# Editing an antibody against a nematode RlpA-like protein

The target was the RlpA-like protein double-psi beta-barrel domain-containing protein from Steinernema hermaphroditum.

Target sequence: MFRPLLFVLAIAASTLTAFEFGEEYDGDFTYYDNSGYGACGSEINAAEEDLVAVSASFWTSDNTNNDPLCENVCVEVSYNGNSITVPVKDKCPSCEKQHLDLSKSAFEQLADIDVGHVYGAKWSFQRC

Starting antibody Fv, with heavy (H:) and light (L:) chains each numbered sequentially: VH: EVQLVESGGGLVQPGGSLRLSCAASGFTFSSYLMVWVRQAPGKGLEWVAFISSDGDDKYYADTMKGRFTISRDNSKNTLYLQMNSLRAEDTAVYYCTRNTGPDHSKTVWGQGTLVTVSS VL: DIQMTQSPSSLSASVGDRVTITCSASSSIHYVYWYQQKPGKSPKPWIYRTSNLASGVPSRFSGSGSGTDFTLTISSLQPEDFATYYCQHDWDYPFTFGQGTKVEIK

Predicted starting complex, target first:
């Protein structure tokens, strides 16, 4: 008894996102150093872990723990010949799209902490 | 010198409409997100709405949703607040503010424009 | 919405007194921002990200706190410190303000 061959089309997840991988921003960055729960629902220590908070405009889910940004999404940031890649763990409600709020430990890899706010960076969303 | 000048306030009846303007000068207006904040006479500050620098992202406090529309014209360096279905509790001085990002330390406030909603 | 509750609503103190104003959030936040407003004037940024003084703010002012409980302290009250002080959070929209604390000089 032969079953007919069923072609199962791979349906790409139809998750609506407000971000695109590889889209480059000419942007800026600051840092924060808080501990607690980030928008993705994990405990974070921004003083000692490499991570980033990205603009609220990129978050689309009512429960931020379930946002597409929380699923294997990183940001690659380049400044002054140096580049880092850090996971998205948090939301920055007061950041414009091009503005990153890096963890202190991530910021220190790109600039002196005493600068506080760095302009002229390039960054993009990447898969981790 | 950075300046924000609000206008368009005045007396209006309940259920009426009013459009506030905020003229910006002394900075590149199109590079800054803008916020409306209001203050009822003798009362505290209340956050109303924001609009992103390019105008694509907007957020409203719940009490204003559906009644107020924030907009901007970057070619005229002007921020707007369209207020419809006005109520007595909307009586306030309305301030426009230039937000400089998450630290708020460089936020610039206008002088405010008074809206009075009274029959 | 996150509610910000200030205490006290008003106070009177003498020149030279130490003054403490508190701000409590209804849920945990990262930072609080303080504004000074004098009668008939627009608010001025005063303290940002909990403890950093805005430009031109005298060193007698300080801010501290974390989680839900934050304070603004004036170590030695001066006559020019007569004003209303507001706290604000920026954790989630709307970025609500506290109801204000009016400081009067005896």
């Amino acid at each position: 008894m032969f079953r007919p061959l069923l072609f199962v089309l791979a349906i790409a997840a139809s998750t609506l996102t407000a971000f695109e991988f590889g889209e480059e921003y000419d942007g800026d960055f600051t840092y924060y150093d808080n501990s607690g729960y980030g928008a993705c629902g994990s405990e974070i220590n921004a003083a000692e872990e490499d991570l980033v908070a990205v603009s609220a405009s990129f978050w689309t889910s009512d429960n931020t723990n379930n946002d597409p940004l929380c699923e294997n999404v990183c940001v690659e940031v380049s400044y002054n010949g140096n580049s880092i890649t850090v996971p998205v763990k948090d939301k920055c409600p007061s950041c414009e799209k091009q503005h990153l709020d890096l963890s202190k430990s991530a910021f220190e890899q790109l600039a002196d902490i005493d600068v506080g706010h760095v302009y002229g960076a390039k960054w993009s969303f990447q898969r981790c | 010198e950075v300046q924000l000048v609000e206008s368009g306030g005045g007396l209006v009846q309940p259920g009426g409409s009013l459009r506030l303007s905020c003229a910006a000068s002394g900075f590149t207006f199109s590079s800054y997100l803008m916020v409306w904040v209001r203050q009822a006479p003798g009362k505290g500050l209340e956050w109303v709405a924001f609009i992103s620098s390019d105008g694509d992202d907007k957020y409203y406090a719940d009490t204003m949703k559906g009644r107020f529309t924030i907009s901007r014209d970057n070619s005229k360096n002007t921020l707007y607040l369209q207020m419809n279905s006005l109520r007595a509790e909307d009586t306030a001085v309305y301030y426009c503010t230039r937000n400089t990002g998450p630290d708020h330390s460089k936020t610039v406030w206008g002088q405010g424009t008074l809206v009075t909603v009274s029959s | 919405d996150i509610q910000m509750t200030q205490s006290p609503s008003s106070l009177s103190a003498s020149v030279g007194d130490r003054v403490t104003i508190t701000c409590s959030a209804s849920s945990s936040i990262h930072y609080v921002y303080w504004y000074q407003q004098k009668p008939g004037k627009s608010p001025k940024p005063w303290i940002y990200r909990t403890s950093n003084l805005a430009s031109g703010v005298p060193s007698r002012f300080s801010g501290s706190g974390s989680g839900t409980d934050f304070t603004l302290t004036i170590s030695s009250l001066q006559p020019e410190d007569f004003a209303t002080y507001y706290c604000q959070h920026d954790w989630d929209y709307p970025f609500t303000f506290g109801q204000g604390t009016k400081v009067e000089i005896k």

Every structure here was modelled, and every binding outcome was predicted from those models rather than measured.

## CDR-L3 and the heavy-chain contacts with target E96

The first candidate, L:W91V, replaced a CDR-L3 tryptophan that grazed target Y37, K91 and P93. Following this edit, the antibody was predicted to bind more weakly than its parent, the best design so far. No reliable pose emerged, but valine may have been too small to cover the same surface.

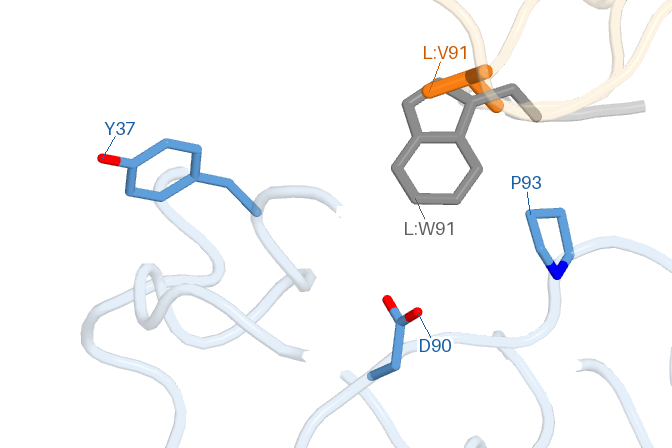
L:W91V near target Y37, D90 and P93, with the old side chain gray, the new one orange and target residues blue. The close-ups each come from a single predicted structure, whose polar contacts are dashed; only those that persist from model to model count as bonds in the text.

Next came H:S52D + H:S53G + L:F95P. In CDR-H2, H:S52 brushed target E96 and H:S53 hydrogen-bonded to it, while L:F95 in CDR-L3 rested against target P93. The combination appeared to impair predicted binding severely, and its pose was uncertain. Placing an acid beside E96 and removing a ring from P93 were both plausible costs.

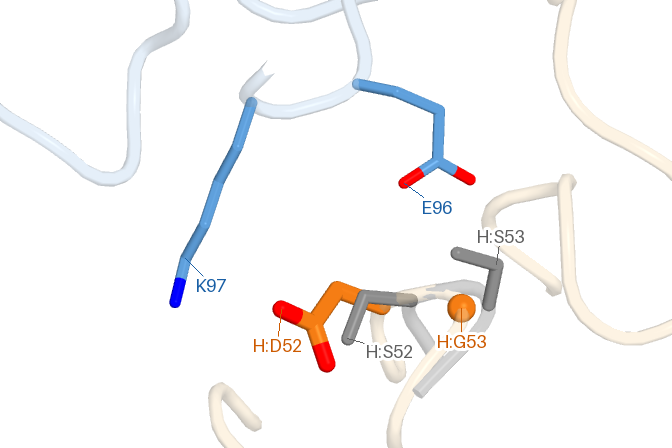
H:S52D and H:S53G with target E96 and K97.

H:S53N + H:D57T + L:D90Q changed the same H:S53, a CDR-H2 aspartate that skimmed target S57, and a CDR-L3 aspartate hydrogen-bonded to target S94. If tested, this candidate would be expected to finish far behind the parent. Its contacts were unresolved, though a neutral amide might have accepted the S94 hydrogen bond less well than a carboxylate.

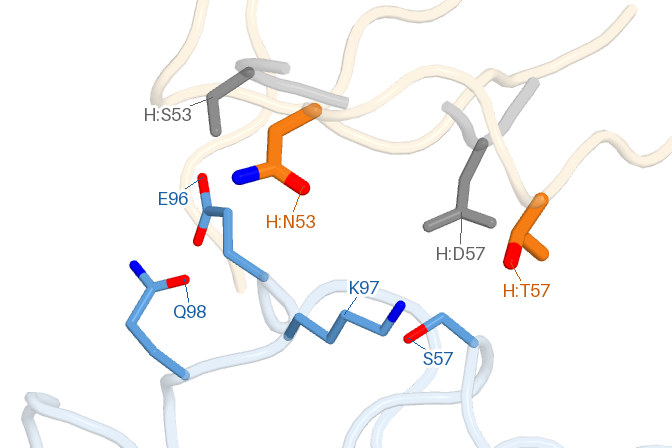
H:S53N and H:D57T with target S57, E96, K97 and Q98.

H:L33N + L:D90Y altered a CDR-H1 leucine lightly touching target E96, along with the aspartate bonded to target S94. As I read the prediction, this was a large loss for binding. The model offered no dependable pose. Tyrosine may have crowded S94, but its effect could not be separated from the heavy-chain edit.

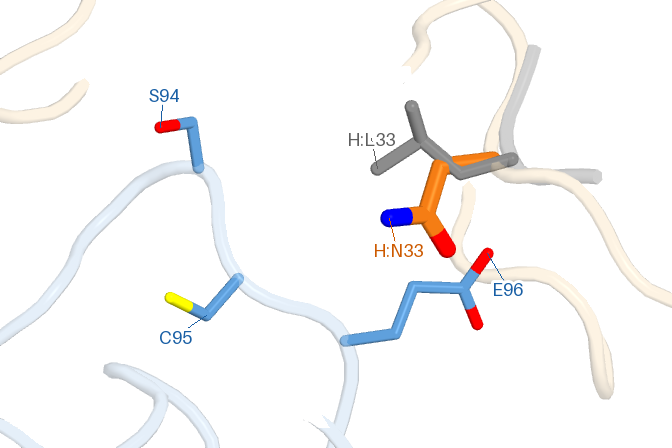
H:L33N laid onto the parent's pose, with target S94, C95 and E96.

## Around target Y32, D101 and H99

H:S53Q + L:Y31A + L:R49H spanned three loops. H:S53 bonded to target E96, and L:Y31 in CDR-L1 lay against target Y32 and N34. L:R49 in CDR-L2 formed a salt bridge with target D101 and a hydrogen bond to the backbone of target Y31. Predicted binding under these edits was greatly impaired. No trustworthy contacts emerged, but histidine, shorter and mostly neutral, was probably a poor substitute in the salt bridge.

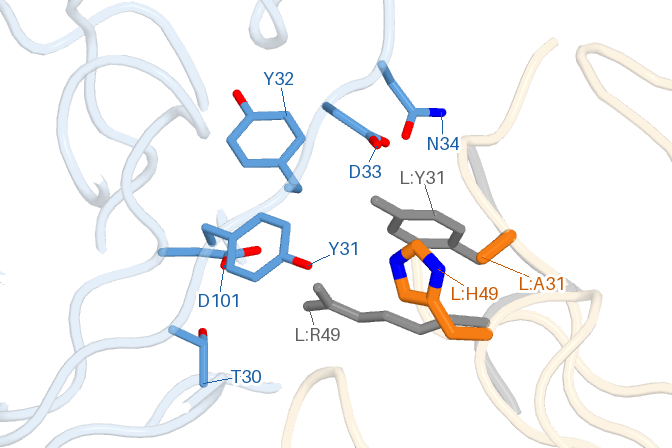
L:R49H and L:Y31A laid onto the parent's pose, with target Y31, Y32, N34 and D101.

H:S53Y + H:P102D replaced the serine at target E96 and a CDR-H3 proline nestled against target C92 and H99. Following these edits, the antibody was predicted to bind far more weakly, with no settled pose. Losing proline could have loosened the loop and put a charge where compact packing was needed, although the bulky tyrosine could also have contributed.

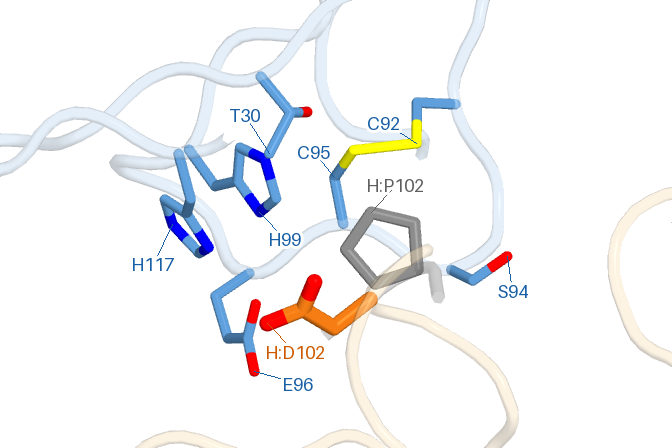
H:P102D with target T30, C92, H99 and H117 among its neighbours.

H:S53G + H:G101D removed the hydroxyl facing target E96 and enlarged a CDR-H3 glycine that just reached target S94. The pair appeared to impair modelled binding, and the new contacts were uncertain. Aspartate may have fitted poorly in glycine's space. The loss was milder than in the earlier candidate containing H:S53G, suggesting that this shared edit did not explain all of that drop.

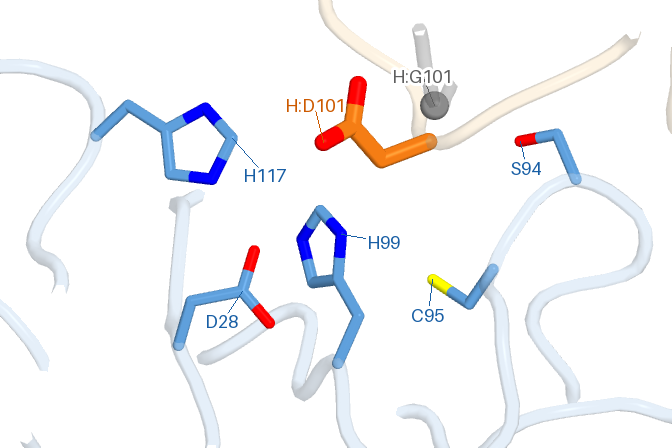
H:G101D with target D28, S94, C95, H99 and H117.

## CDR-L2, CDR-L3 and CDR-H2

L:R49I + L:W91I put isoleucine in place of both the arginine holding target Y31 and D101 and the tryptophan grazing target Y37, K91 and P93. In a test, this candidate would be expected to trail the parent badly. It could not be placed reliably, but isoleucine offered neither a charge nor a broad ring, and both losses probably mattered.

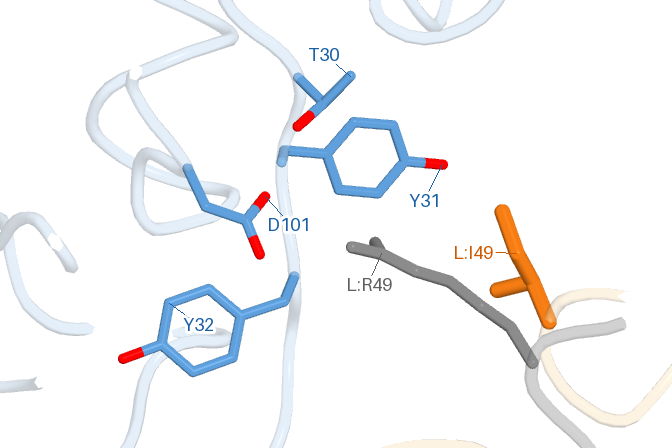
L:R49I laid onto the parent's pose, with target T30, Y31, Y32 and D101.

H:S53R + L:D90W introduced large side chains where small ones had hydrogen-bonded to target E96 and S94, respectively. To my eye, the prediction was a loss for binding. Without a credible pose, I could only infer that any attraction between arginine and E96 failed to offset the added bulk or lost bonds.

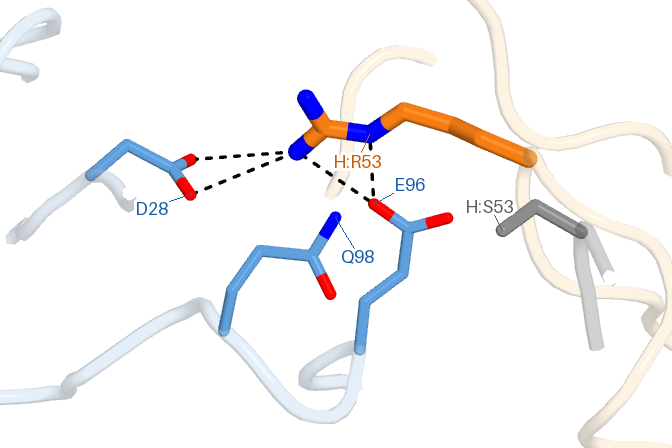
H:S53R with target D28, E96 and Q98.

L:R49Q changed only the arginine that engaged target D101 and the target Y31 backbone. Computed binding under this edit was impaired, and the pose was unclear. Glutamine could still donate hydrogen bonds, so the result pointed to arginine's charge or reach, consistent with the histidine and isoleucine candidates. The starting design remained the parent.

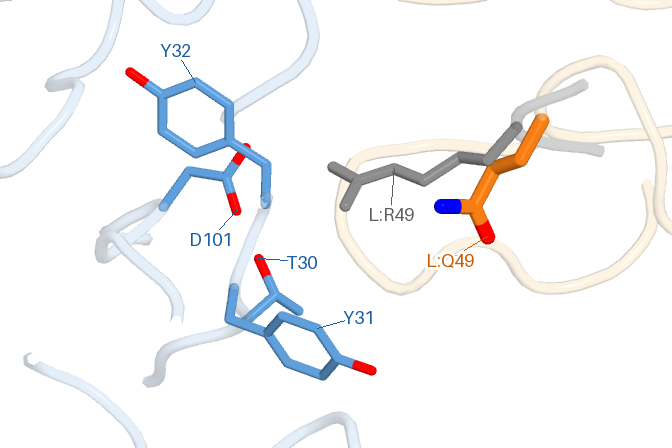
L:R49Q with target T30, Y31, Y32 and D101.

## CDR-H3 and CDR-L1

H:S105D edited a CDR-H3 serine with no persistent target contact. Following this edit, the antibody was predicted to bind more strongly, and it became the parent. The aspartate made no lasting contact either, but L:H30 in CDR-L1 gained a hydrogen bond to target D90. An indirect shift in loop shape or docking was possible, though local contacts did not explain the gain.

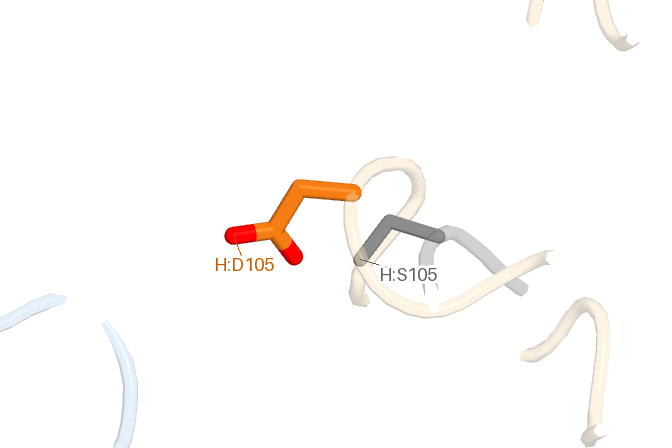
H:S105D, with no target residue close enough to draw.

L:Y31P removed the ring lying against target Y32 and N34. If tested, it would be expected to come out about level with the parent, and it was not kept. Proline made no stable target contact, suggesting that the tyrosine's packing was dispensable or that a stiffer loop compensated.

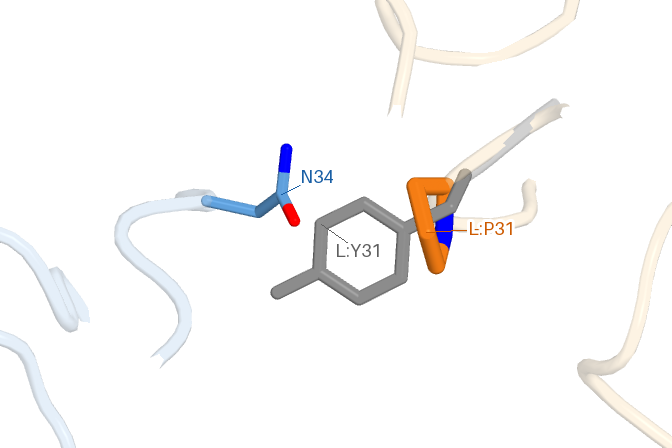
L:Y31P near target N34, with the parent laid onto the new pose.

L:Y31T replaced the same tyrosine at target Y32 and N34 with a small, branched, polar residue. I read this prediction as a large loss for binding. No convincing pose emerged. Losing the aromatic ring could not be the whole explanation, since proline had been tolerated, so perhaps threonine favored a different loop shape.

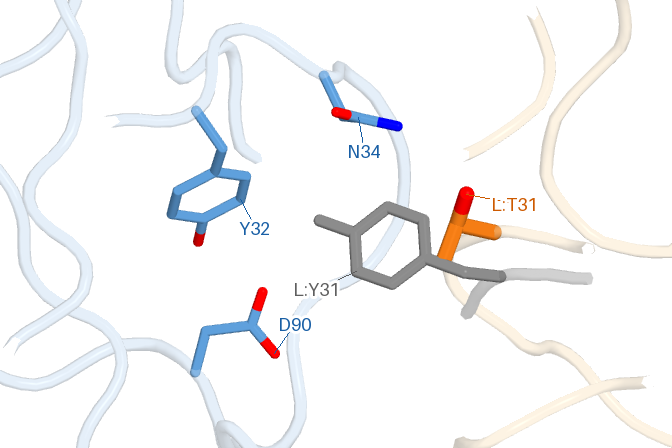
L:Y31T with target Y32, N34 and D90.

## Target K91 to E96 and the light-chain loops

H:G101A + L:D92Y changed the glycine brushing target S94 and a CDR-L3 aspartate salt-bridged to target K91. Predicted binding under this pair was severely impaired, leaving the contacts undetermined. Tyrosine could not preserve the charge pair, a likely cost, though alanine may also have strained CDR-H3.

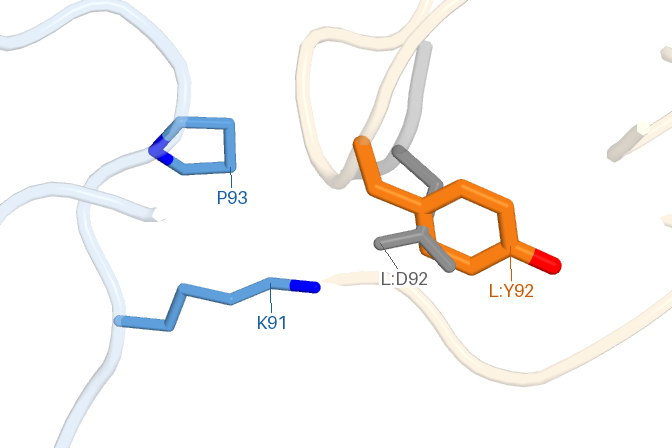
L:D92Y laid onto the parent's pose, with target K91 and P93.

H:L33S + H:H104E replaced the leucine, which in this parent pressed against target E96, and a CDR-H3 histidine with no regular target contact. The pair appeared to improve predicted binding and was carried forward. H:S33 hydrogen-bonded to E96, including through a backbone atom, while H:E104 found no consistent partner. A hydroxyl plausibly suited the carboxylate better than leucine had, although neither edit was tried alone.

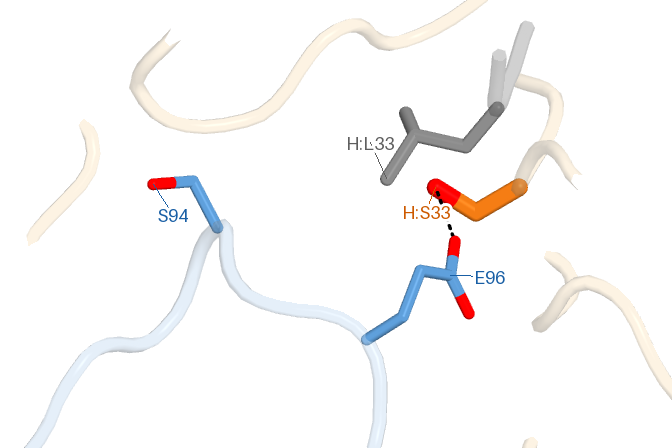
H:L33S with target S94 and E96.

L:Y31H + L:N52K + L:Y93F edited all three light-chain loops. L:Y31 now only grazed target Y32 and N34, L:N52 in CDR-L2 had no sustained contact, and L:Y93 in CDR-L3 hydrogen-bonded to the backbone of target P93. Following these edits, the antibody was predicted to bind far more strongly, and all three were kept.

L:H31 settled against target Y32, L:K52 had no steady partner, and L:F93, lacking the hydroxyl, only brushed target A56 and P93. In CDR-H3, H:K106 gained packing against target E96 and a hydrogen bond to the target S94 backbone, while H:P102 traded contact with target C95 for T30. H:S53 lost its bonds to E96. These distant changes suggested that the interface had resettled, with no single edit clearly responsible.

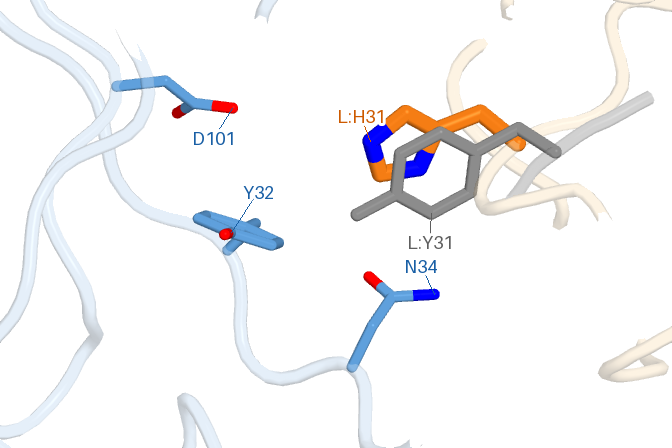
L:Y31H with target Y32, N34 and D101.

## The whole interface

The best design carried H:L33S + H:H104E + H:S105D + L:Y31H + L:N52K + L:Y93F. It was predicted to bind far better than the start, with a confidently modelled interface.

Final sequence: VH: EVQLVESGGGLVQPGGSLRLSCAASGFTFSSYSMVWVRQAPGKGLEWVAFISSDGDDKYYADTMKGRFTISRDNSKNTLYLQMNSLRAEDTAVYYCTRNTGPDEDKTVWGQGTLVTVSS VL: DIQMTQSPSSLSASVGDRVTITCSASSSIHHVYWYQQKPGKSPKPWIYRTSKLASGVPSRFSGSGSGTDFTLTISSLQPEDFATYYCQHDWDFPFTFGQGTKVEIK

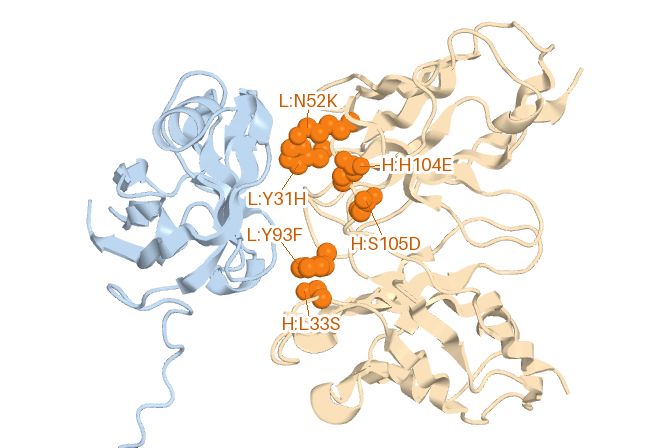
The final complex, with the target pale blue, the binder pale orange and side chains that differ from the start as orange spheres.

The predictions favored complementary charges: L:R49 at target D101, L:D92 at target K91, and H:K106 at target E96. They also favored compact hydrogen-bonding partners, with H:S33 at target E96, L:D90 at target S94, H:D103 at target H117, and L:H30 at target N34 and D90. Rings supplied much of the packing: L:W91 against target A39, D90 and K91, L:F95 against target P93 and S94, L:H31 against target Y32, and H:P102 against target T30 and H99.

Single edits gave the clearest support for keeping L:R49 and L:W91, adding H:D105 despite its lack of direct contact, and avoiding threonine at L:31. More tentatively, combined edits argued against enlarging L:D90 or H:G101, removing the charge of L:D92, and replacing L:F95 or H:P102.